# Mutations in a minibinder against the magnesium-chelatase VWFA domain

A loop arginine, with other arginines and glycine-rich loops nearby, marks the binding site on the VWFA domain of the magnesium-chelatase 60 kDa subunit from Cereibacter sphaeroides.

Target sequence: VLIFAVDASGSSAMARLSEAKGAVELLLGQAYARRDHVSLLAFRGRDAELILPPTRSLVQTKRRLAGLPGGGGTPLAHGLRLALAVGLQARARGMTPTVALLTDGRGNIALDGSANRAQAEEDALKLAASLRGSGLPAVVIDTANRPQPSLAALARALDAPYIALPRADAHKLSNVLGAA

Starting minibinder, 93 residues: SKAKKILKKALKVVEEFRGMDKKAKKELKKKFQKIEEEAEKEIEDEEEFLDFRDVFDGPIGEIYAKYTSQEEIDFEAFYKEAKKKLEESIEKQ

Here is the predicted structure of the unmutated complex.
Amino acid sequence: VLIFAVDASGSSAMARLSEAKGAVELLLGQAYARRDHVSLLAFRGRDAELILPPTRSLVQTKRRLAGLPGGGGTPLAHGLRLALAVGLQARARGMTPTVALLTDGRGNIALDGSANRAQAEEDALKLAASLRGSGLPAVVIDTANRPQPSLAALARALDAPYIALPRADAHKLSNVLGAA
Amino acid sequence: SKAKKILKKALKVVEEFRGMDKKAKKELKKKFQKIEEEAEKEIEDEEEFLDFRDVFDGPIGEIYAKYTSQEEIDFEAFYKEAKKKLEESIEKQ
């Protein structure tokens, strides 16, 4: 199963997702060709939400992705926690989960719900280490207009390839998602 | 500061939409998206940009999300809440 964890924070969420559309379409196409499941979660405001549990429906996945609500703060650690939960549940059902995290890495809502950027970053790194420790493969797709070190630190904590847009490479994305 | 200037632009947008009918929801969303995009482009200092985002996505963003999640927006109520919070945030700058 390919689990999309989508940063839907801020008023520019749909613009950021549009910039990632090429990479998303490549990942969806590869999952569909392998007859894999796809799951979709979004995080914004003060929490994360499972939008689609694991499904083989490419049409439903594209529809829900296009209709994601945007706005509010960036609860990055909540997104990672939900991705971990969905991934572990999928593995218990006999699937091989991979997390595709679409974010600029600028989390500003901590797990306790407070608007605290330093705590939010610490919480996100701890959750990233938990995903890594659980053996959940991940890929980080940078949706920022300008790169920053905090996302690289997150990718290292996840032990995940980091892919900056628009430089997404179909071969690199395919290699990450190959046998996973 | 550039963050303060952009917050003042956000206040002008909130004032522009005062008394608008419910059809203006899409236009409000577009204007707020442009404000955030301008901030990322114009605020060159990363810490200043992150401070701007903490405010604009935090307290301002909560008001924005509250009203834009409704099928019909009460733009007078939105104006009153958003103006108050924007003015508080601008003064702290």

That arginine, target Arg106, initially forms salt bridges with binder Glu40 and Glu46 and lies against binder Phe49, Leu50 and Arg53. The binder approaches mainly through helices 2 and 3. All structures and binding effects described here, however plausible, are computed rather than measured.

## p.Glu47Ile + p.Ala65Gly

The variant p.Glu47Ile + p.Ala65Gly ranks about level with the starting design and is not retained. Isoleucine gives up the salt bridge to target Arg117, while position 65 trades a marginal contact with target Arg44 for one with Gly70. The bridge appears dispensable, unless the mutations offset each other.

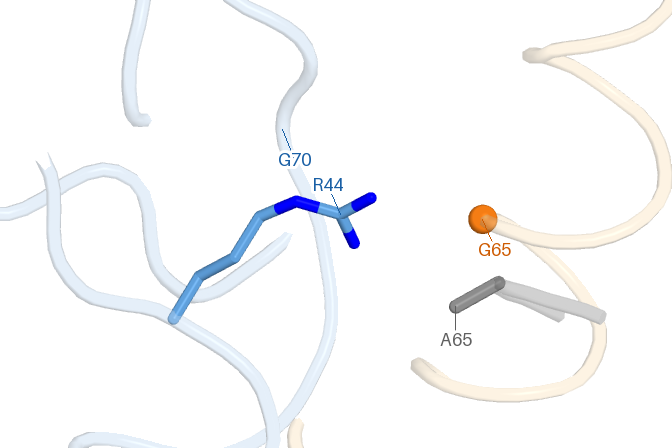
Close-up of p.Ala65Gly, with the old side chain gray, the new residue orange and target Arg44 and Gly70 blue. Only one of the repeated predictions is pictured each time, with dashes for its possible hydrogen bonds; a bond that most other predictions lack is treated as absent in the text.

## p.Ser69Asn

With p.Ser69Asn, computed binding goes up sharply, making this the best design so far. The serine on helix 3 has no stable partner, whereas asparagine rests against target Pro69 and hydrogen-bonds to the Gly70 backbone. The longer amide probably reaches a loop backbone that serine cannot.

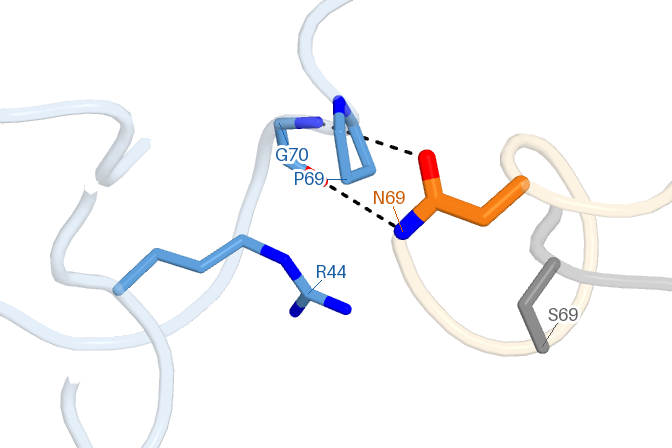
p.Ser69Asn beside target Arg44, Pro69 and Gly70.

## p.Phe56Pro

The p.Phe56Pro variant is predicted to bind far more weakly than the Asn69 design and cannot be placed reliably. Phenylalanine only grazes target Ser11, so little direct contact is at stake. Proline, which lacks a backbone amide hydrogen, more likely disrupts helix 3.

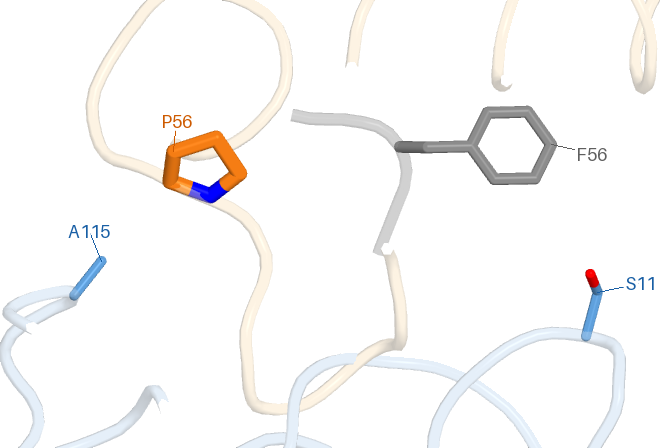
p.Phe56Pro overlaid on the earlier pose, with target Ser11 and Ala115.

## p.Arg53His

Introducing p.Arg53His gives a far inferior design by the score. Binder Arg53 forms a salt bridge with target Asp104 and leans on Arg106, despite the like charges of target Arg16 and Arg106. Histidine, shorter and mostly neutral, presumably cannot maintain the bridge, and no dependable pose emerges.

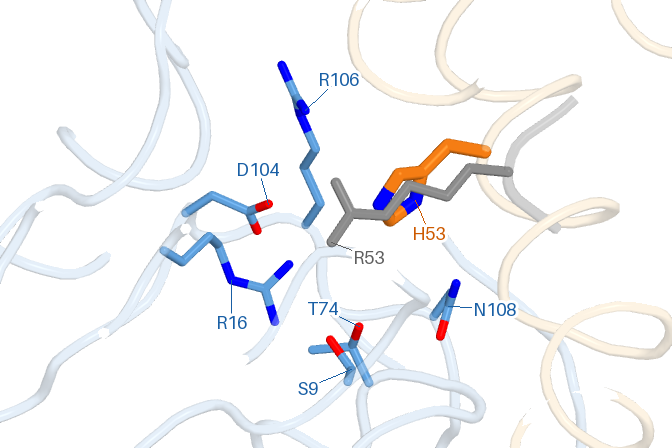
p.Arg53His among target residues including Arg16, Asp104 and Arg106.

## p.Ile43Gln

Computed binding goes down steeply with p.Ile43Gln, and the docking becomes uncertain. This binder loop residue hydrogen-bonds to target Arg146 through its backbone, which glutamine also has, so the contact does not explain the loss. Isoleucine may help shape the loop.

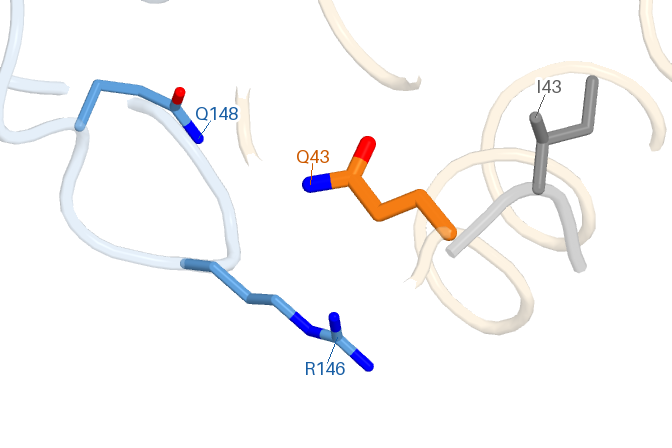
p.Ile43Gln near target Arg146 and Gln148.

## p.Leu50Glu + p.Tyr64Phe

The pair p.Leu50Glu + p.Tyr64Phe ranks far worse than the best design so far. Glutamate keeps leucine's contacts with target Arg106 and Arg117 and adds a salt bridge to Arg106, while phenylalanine still touches target Ser11. However, binder Glu40 loses its own bridge to Arg106, and binder Asp54 its hydrogen bond to target Asn108. The added acid may compete with existing ones, although the missing tyrosine hydroxyl could also matter.

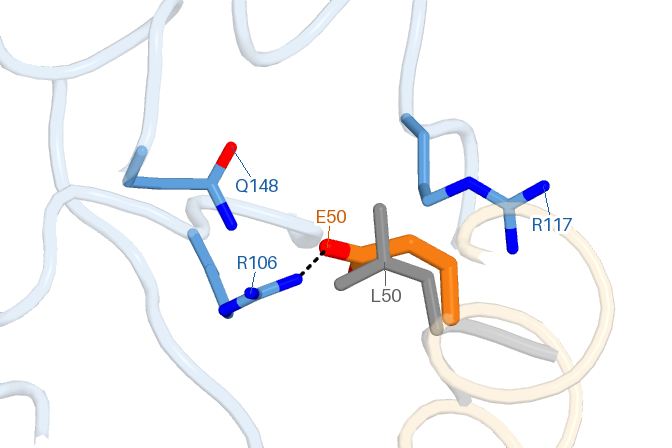
p.Leu50Glu with target Arg106, Arg117 and Gln148.

## p.Glu62Leu

Much weaker binding is predicted for p.Glu62Leu. The glutamate on helix 3 pairs with target Arg46, and the leucine variant has no trustworthy pose. A hydrocarbon side chain cannot complement arginine's charge, which plausibly accounts for the decline.

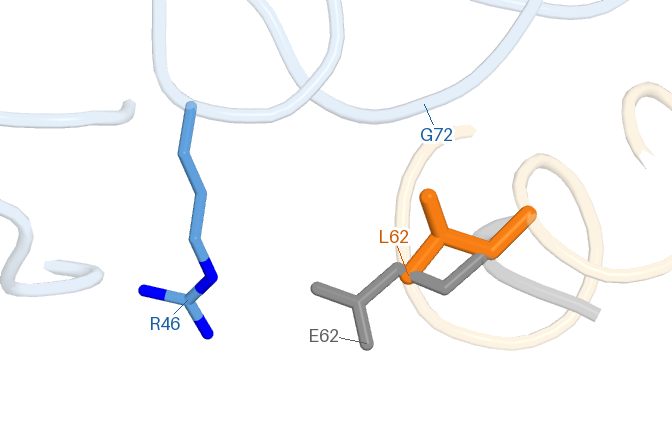
p.Glu62Leu beside target Arg46 and Gly72.

## p.Gln33Glu

The mutation p.Gln33Glu leaves computed binding essentially unchanged and is not carried forward. On helix 2, glutamate preserves the packing against target Ser12 and Ala15 and adds a hydrogen bond to the Ala15 backbone. Binder Glu36 also settles against Ser12, but these additions bring no evident benefit.

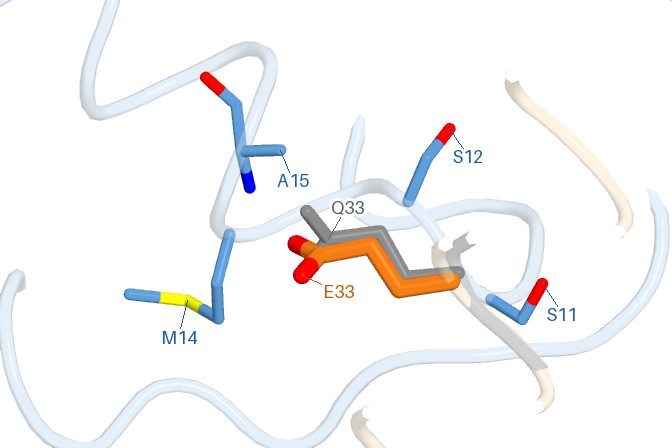
p.Gln33Glu with target Ser11, Ser12, Met14 and Ala15.

## p.Lys29Ser

By the score, p.Lys29Ser is far inferior to the best design so far. The lysine on helix 2 only brushes target Ser11, and serine makes no lasting contact, so the contacts offer little explanation. Lower helix propensity or lost charge interactions within the binder may contribute.

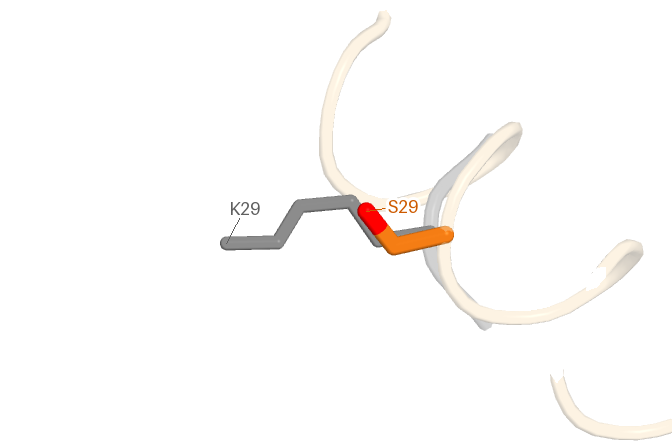
p.Lys29Ser, with no target residue near enough to draw.

## p.Asn69Arg

The p.Asn69Arg variant ranks worse. Asparagine's contacts with target Pro69 and Gly70 give way to a positive charge close to target Arg44. Binder Gly61 gains a backbone hydrogen bond with target Gly72, but binder Glu62 loses its bridge to target Arg46. Charge repulsion probably shifts this end of the interface.

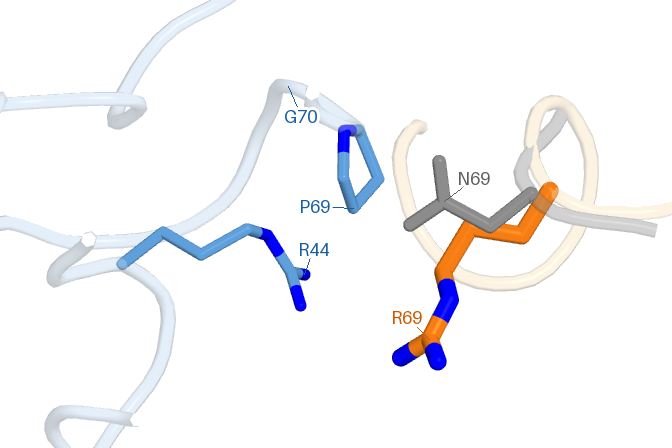
p.Asn69Arg near target Arg44, Pro69 and Gly70.

## p.Gln33Met

With p.Gln33Met, predicted binding stays about the same, and glutamine is kept. Methionine lies against target Ser12 and Ala15 just as glutamine does. Amide, acid and thioether all perform similarly here, suggesting that this packing is insensitive to polarity.

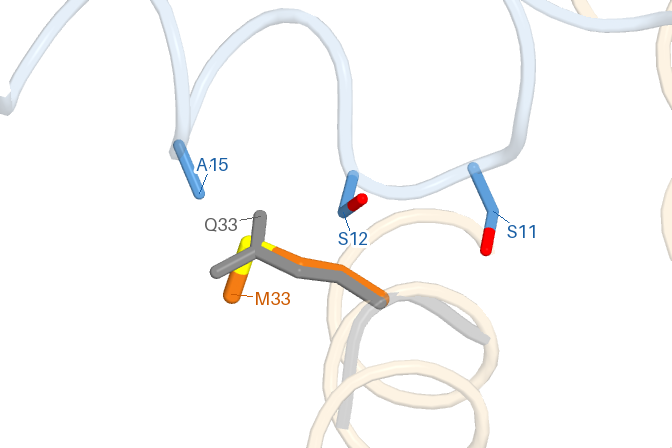
p.Gln33Met beside target Ser11, Ser12 and Ala15.

## p.Glu46Phe

Computed binding drops markedly with p.Glu46Phe, leaving no convincing pose. Binder Glu46 forms salt bridges with target Arg106 and Arg146. An aromatic ring supplies no countercharge, so the mutation probably removes an anchor between these target loops.

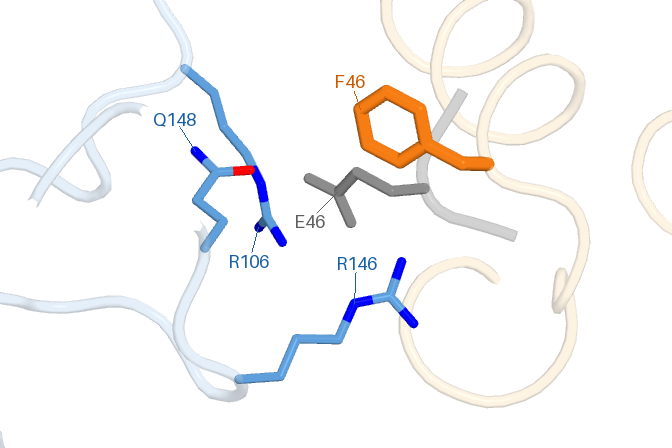
p.Glu46Phe overlaid on the earlier pose, with target Arg106, Arg146 and Gln148.

## p.Arg53Trp

The variant p.Arg53Trp ranks far worse, and its placement is unresolved. Tryptophan is bulky and cannot reproduce arginine's salt bridge to target Asp104. Together with the histidine result, this suggests that the bridge outweighs repulsion from the neighbouring target arginines.

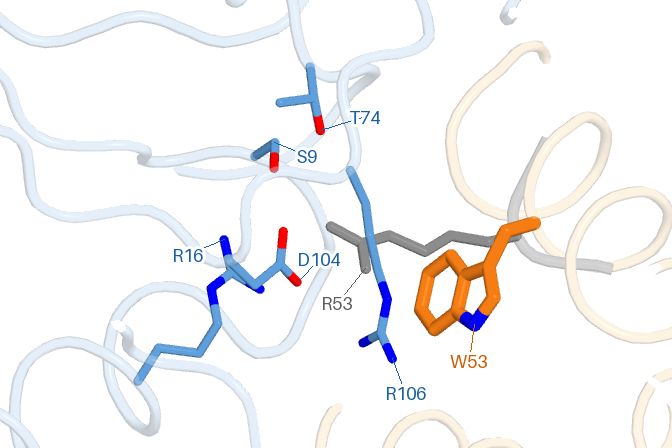
p.Arg53Trp overlaid on the earlier pose, near target Arg16, Asp104 and Arg106.

## p.Asp54Ser + p.Tyr64Asn

The combination p.Asp54Ser + p.Tyr64Asn is predicted to bind more weakly. Beforehand, binder Asp54 bridges to target Arg117 and hydrogen-bonds to Asn108, while binder Tyr64 rests on target Ser11. The variant adopts a different pose, with Ser54 skimming target residues Leu50 to Pro53 and Arg64, and Asn64 lacking a consistent partner. Either mutation could be responsible for unsettling the original orientation.

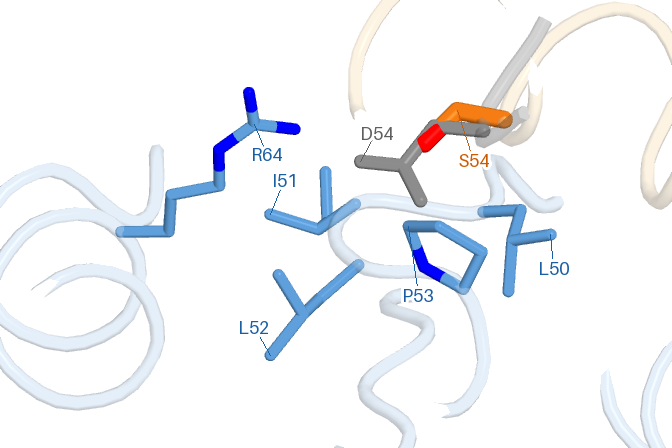
p.Asp54Ser with the old binder overlaid on the new pose, near target Leu50, Ile51, Leu52, Pro53 and Arg64.

## p.Leu50Lys + p.Asp57Asn

The variant p.Leu50Lys + p.Asp57Asn is superior by the score, and both mutations join Asn69 in the best design so far. Lysine retains leucine's contacts with target Arg106 and Arg117 and adds a hydrogen bond to Gln148. Asparagine keeps the backbone hydrogen bond with target Gly73 and newly touches Gly10.

Elsewhere, binder Glu36 gains a bridge to target Arg16, binder Glu46 meets target Gln148, and binder Glu40 exchanges a hydrogen bond to target Asn145 for one to the Arg146 backbone. Lysine's aliphatic stem and polar tip seem well suited here, but neither mutation is tested alone.

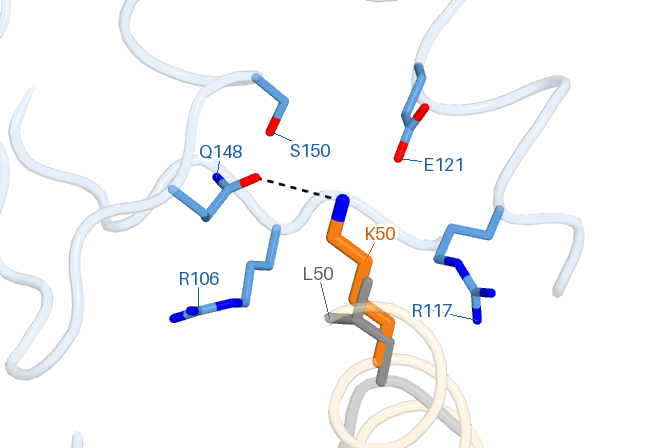
p.Leu50Lys among target Arg106, Arg117, Glu121, Gln148 and Ser150.

## p.Gly58Val

Adding p.Gly58Val yields a variant predicted to bind more tightly, which becomes the best design so far. Glycine makes no persistent contact, whereas valine packs against target Ile109, although binder Glu36 loses its bridge to target Arg16. The gain probably comes from burying hydrophobic surface, and replacing glycine may also stiffen helix 3.

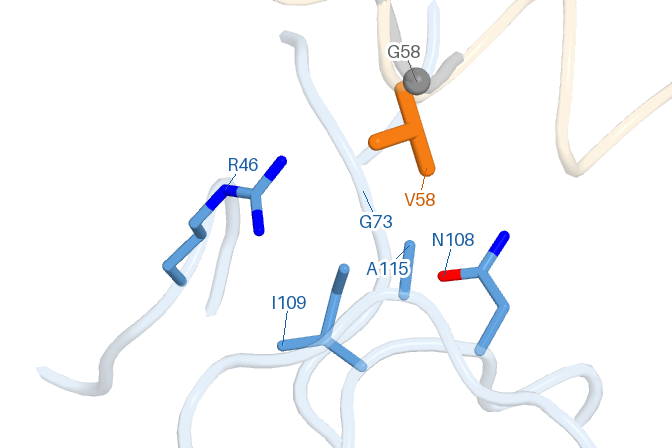
p.Gly58Val with target residues including Gly73, Asn108 and Ile109.

## p.Glu36Ala + p.Phe49Ser

With p.Glu36Ala + p.Phe49Ser, computed binding falls far below that of the Val58 design. Alanine loses glutamate's hydrogen bonds to target Ser11 and the Ser11 and Ser12 backbone. Serine replaces aromatic packing on target Arg106 with a hydrogen bond. Binder Gln33 and Glu40 also lose contacts with target Ser12 and Arg146, respectively, and new packing by binder Glu44 and Glu46 apparently fails to compensate. The effects of the two mutations cannot be separated.

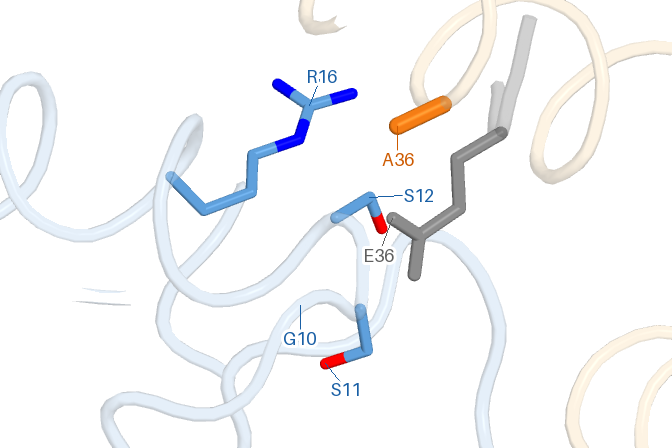
p.Glu36Ala beside target Gly10, Ser11, Ser12 and Arg16.

## p.Glu62Phe

The p.Glu62Phe variant ranks far worse and has no well-defined pose. Like leucine, phenylalanine cannot form the salt bridge to target Arg46. Similar results for aliphatic and aromatic replacements point to the lost carboxylate as the likely cause.

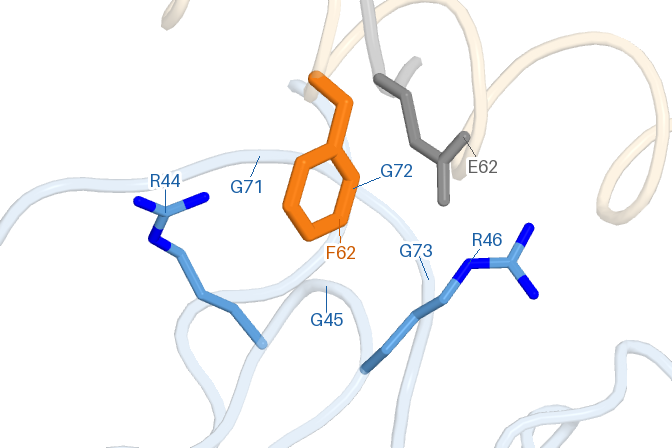
p.Glu62Phe overlaid on the earlier pose, near target Arg44, Arg46 and Gly72.

## The final design and what the target favors

The best design overall carries p.Leu50Lys + p.Asp57Asn + p.Gly58Val + p.Ser69Asn. It ranks far better than the start, and its interface is predicted with confidence.

Final sequence: SKAKKILKKALKVVEEFRGMDKKAKKELKKKFQKIEEEAEKEIEDEEEFKDFRDVFNVPIGEIYAKYTNQEEIDFEAFYKEAKKKLEESIEKQ

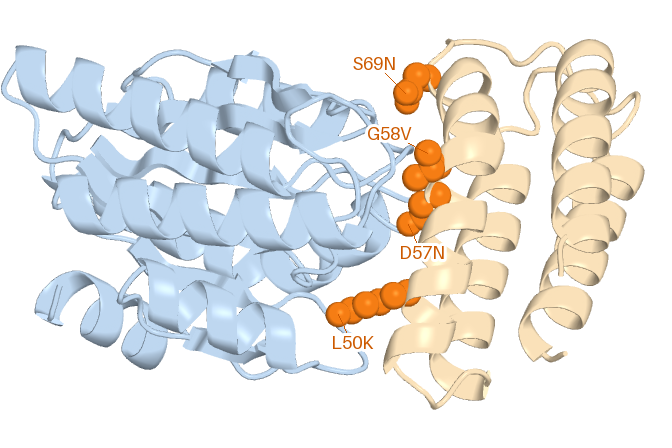
The final complex, with the target pale blue, the binder pale orange and side chains that differ from the start as orange spheres.

The predictions favor precisely placed charges. Binder Glu40 and Glu46 meet target Arg106, Glu46 also reaches target Arg146, and binder Asp54 and Glu62 pair with target Arg117 and Arg46, respectively. Binder Arg53 complements target Asp104, while binder Glu36 hydrogen-bonds to the target's Ser11 loop. Single mutations support the charges at binder positions 46, 53 and 62 most directly.

Around this network, the models favor an amide at binder position 69 for the target's Gly70 backbone and a small hydrophobic group at 58 for target Ile109. Binder Lys50, which also bridges to target Glu121 in the final model, is favored together with Asn57. Binder Phe49 and Tyr64 supply aromatic packing, and position 33 accepts glutamine, glutamate or methionine.

The predictions disfavor hydrophobic replacements for binder Glu46 or Glu62, rings in place of Arg53, arginine at 69 and proline within helix 3. They also argue for keeping binder Lys29 and Ile43, whose side chains appear to matter despite making little contact with the target.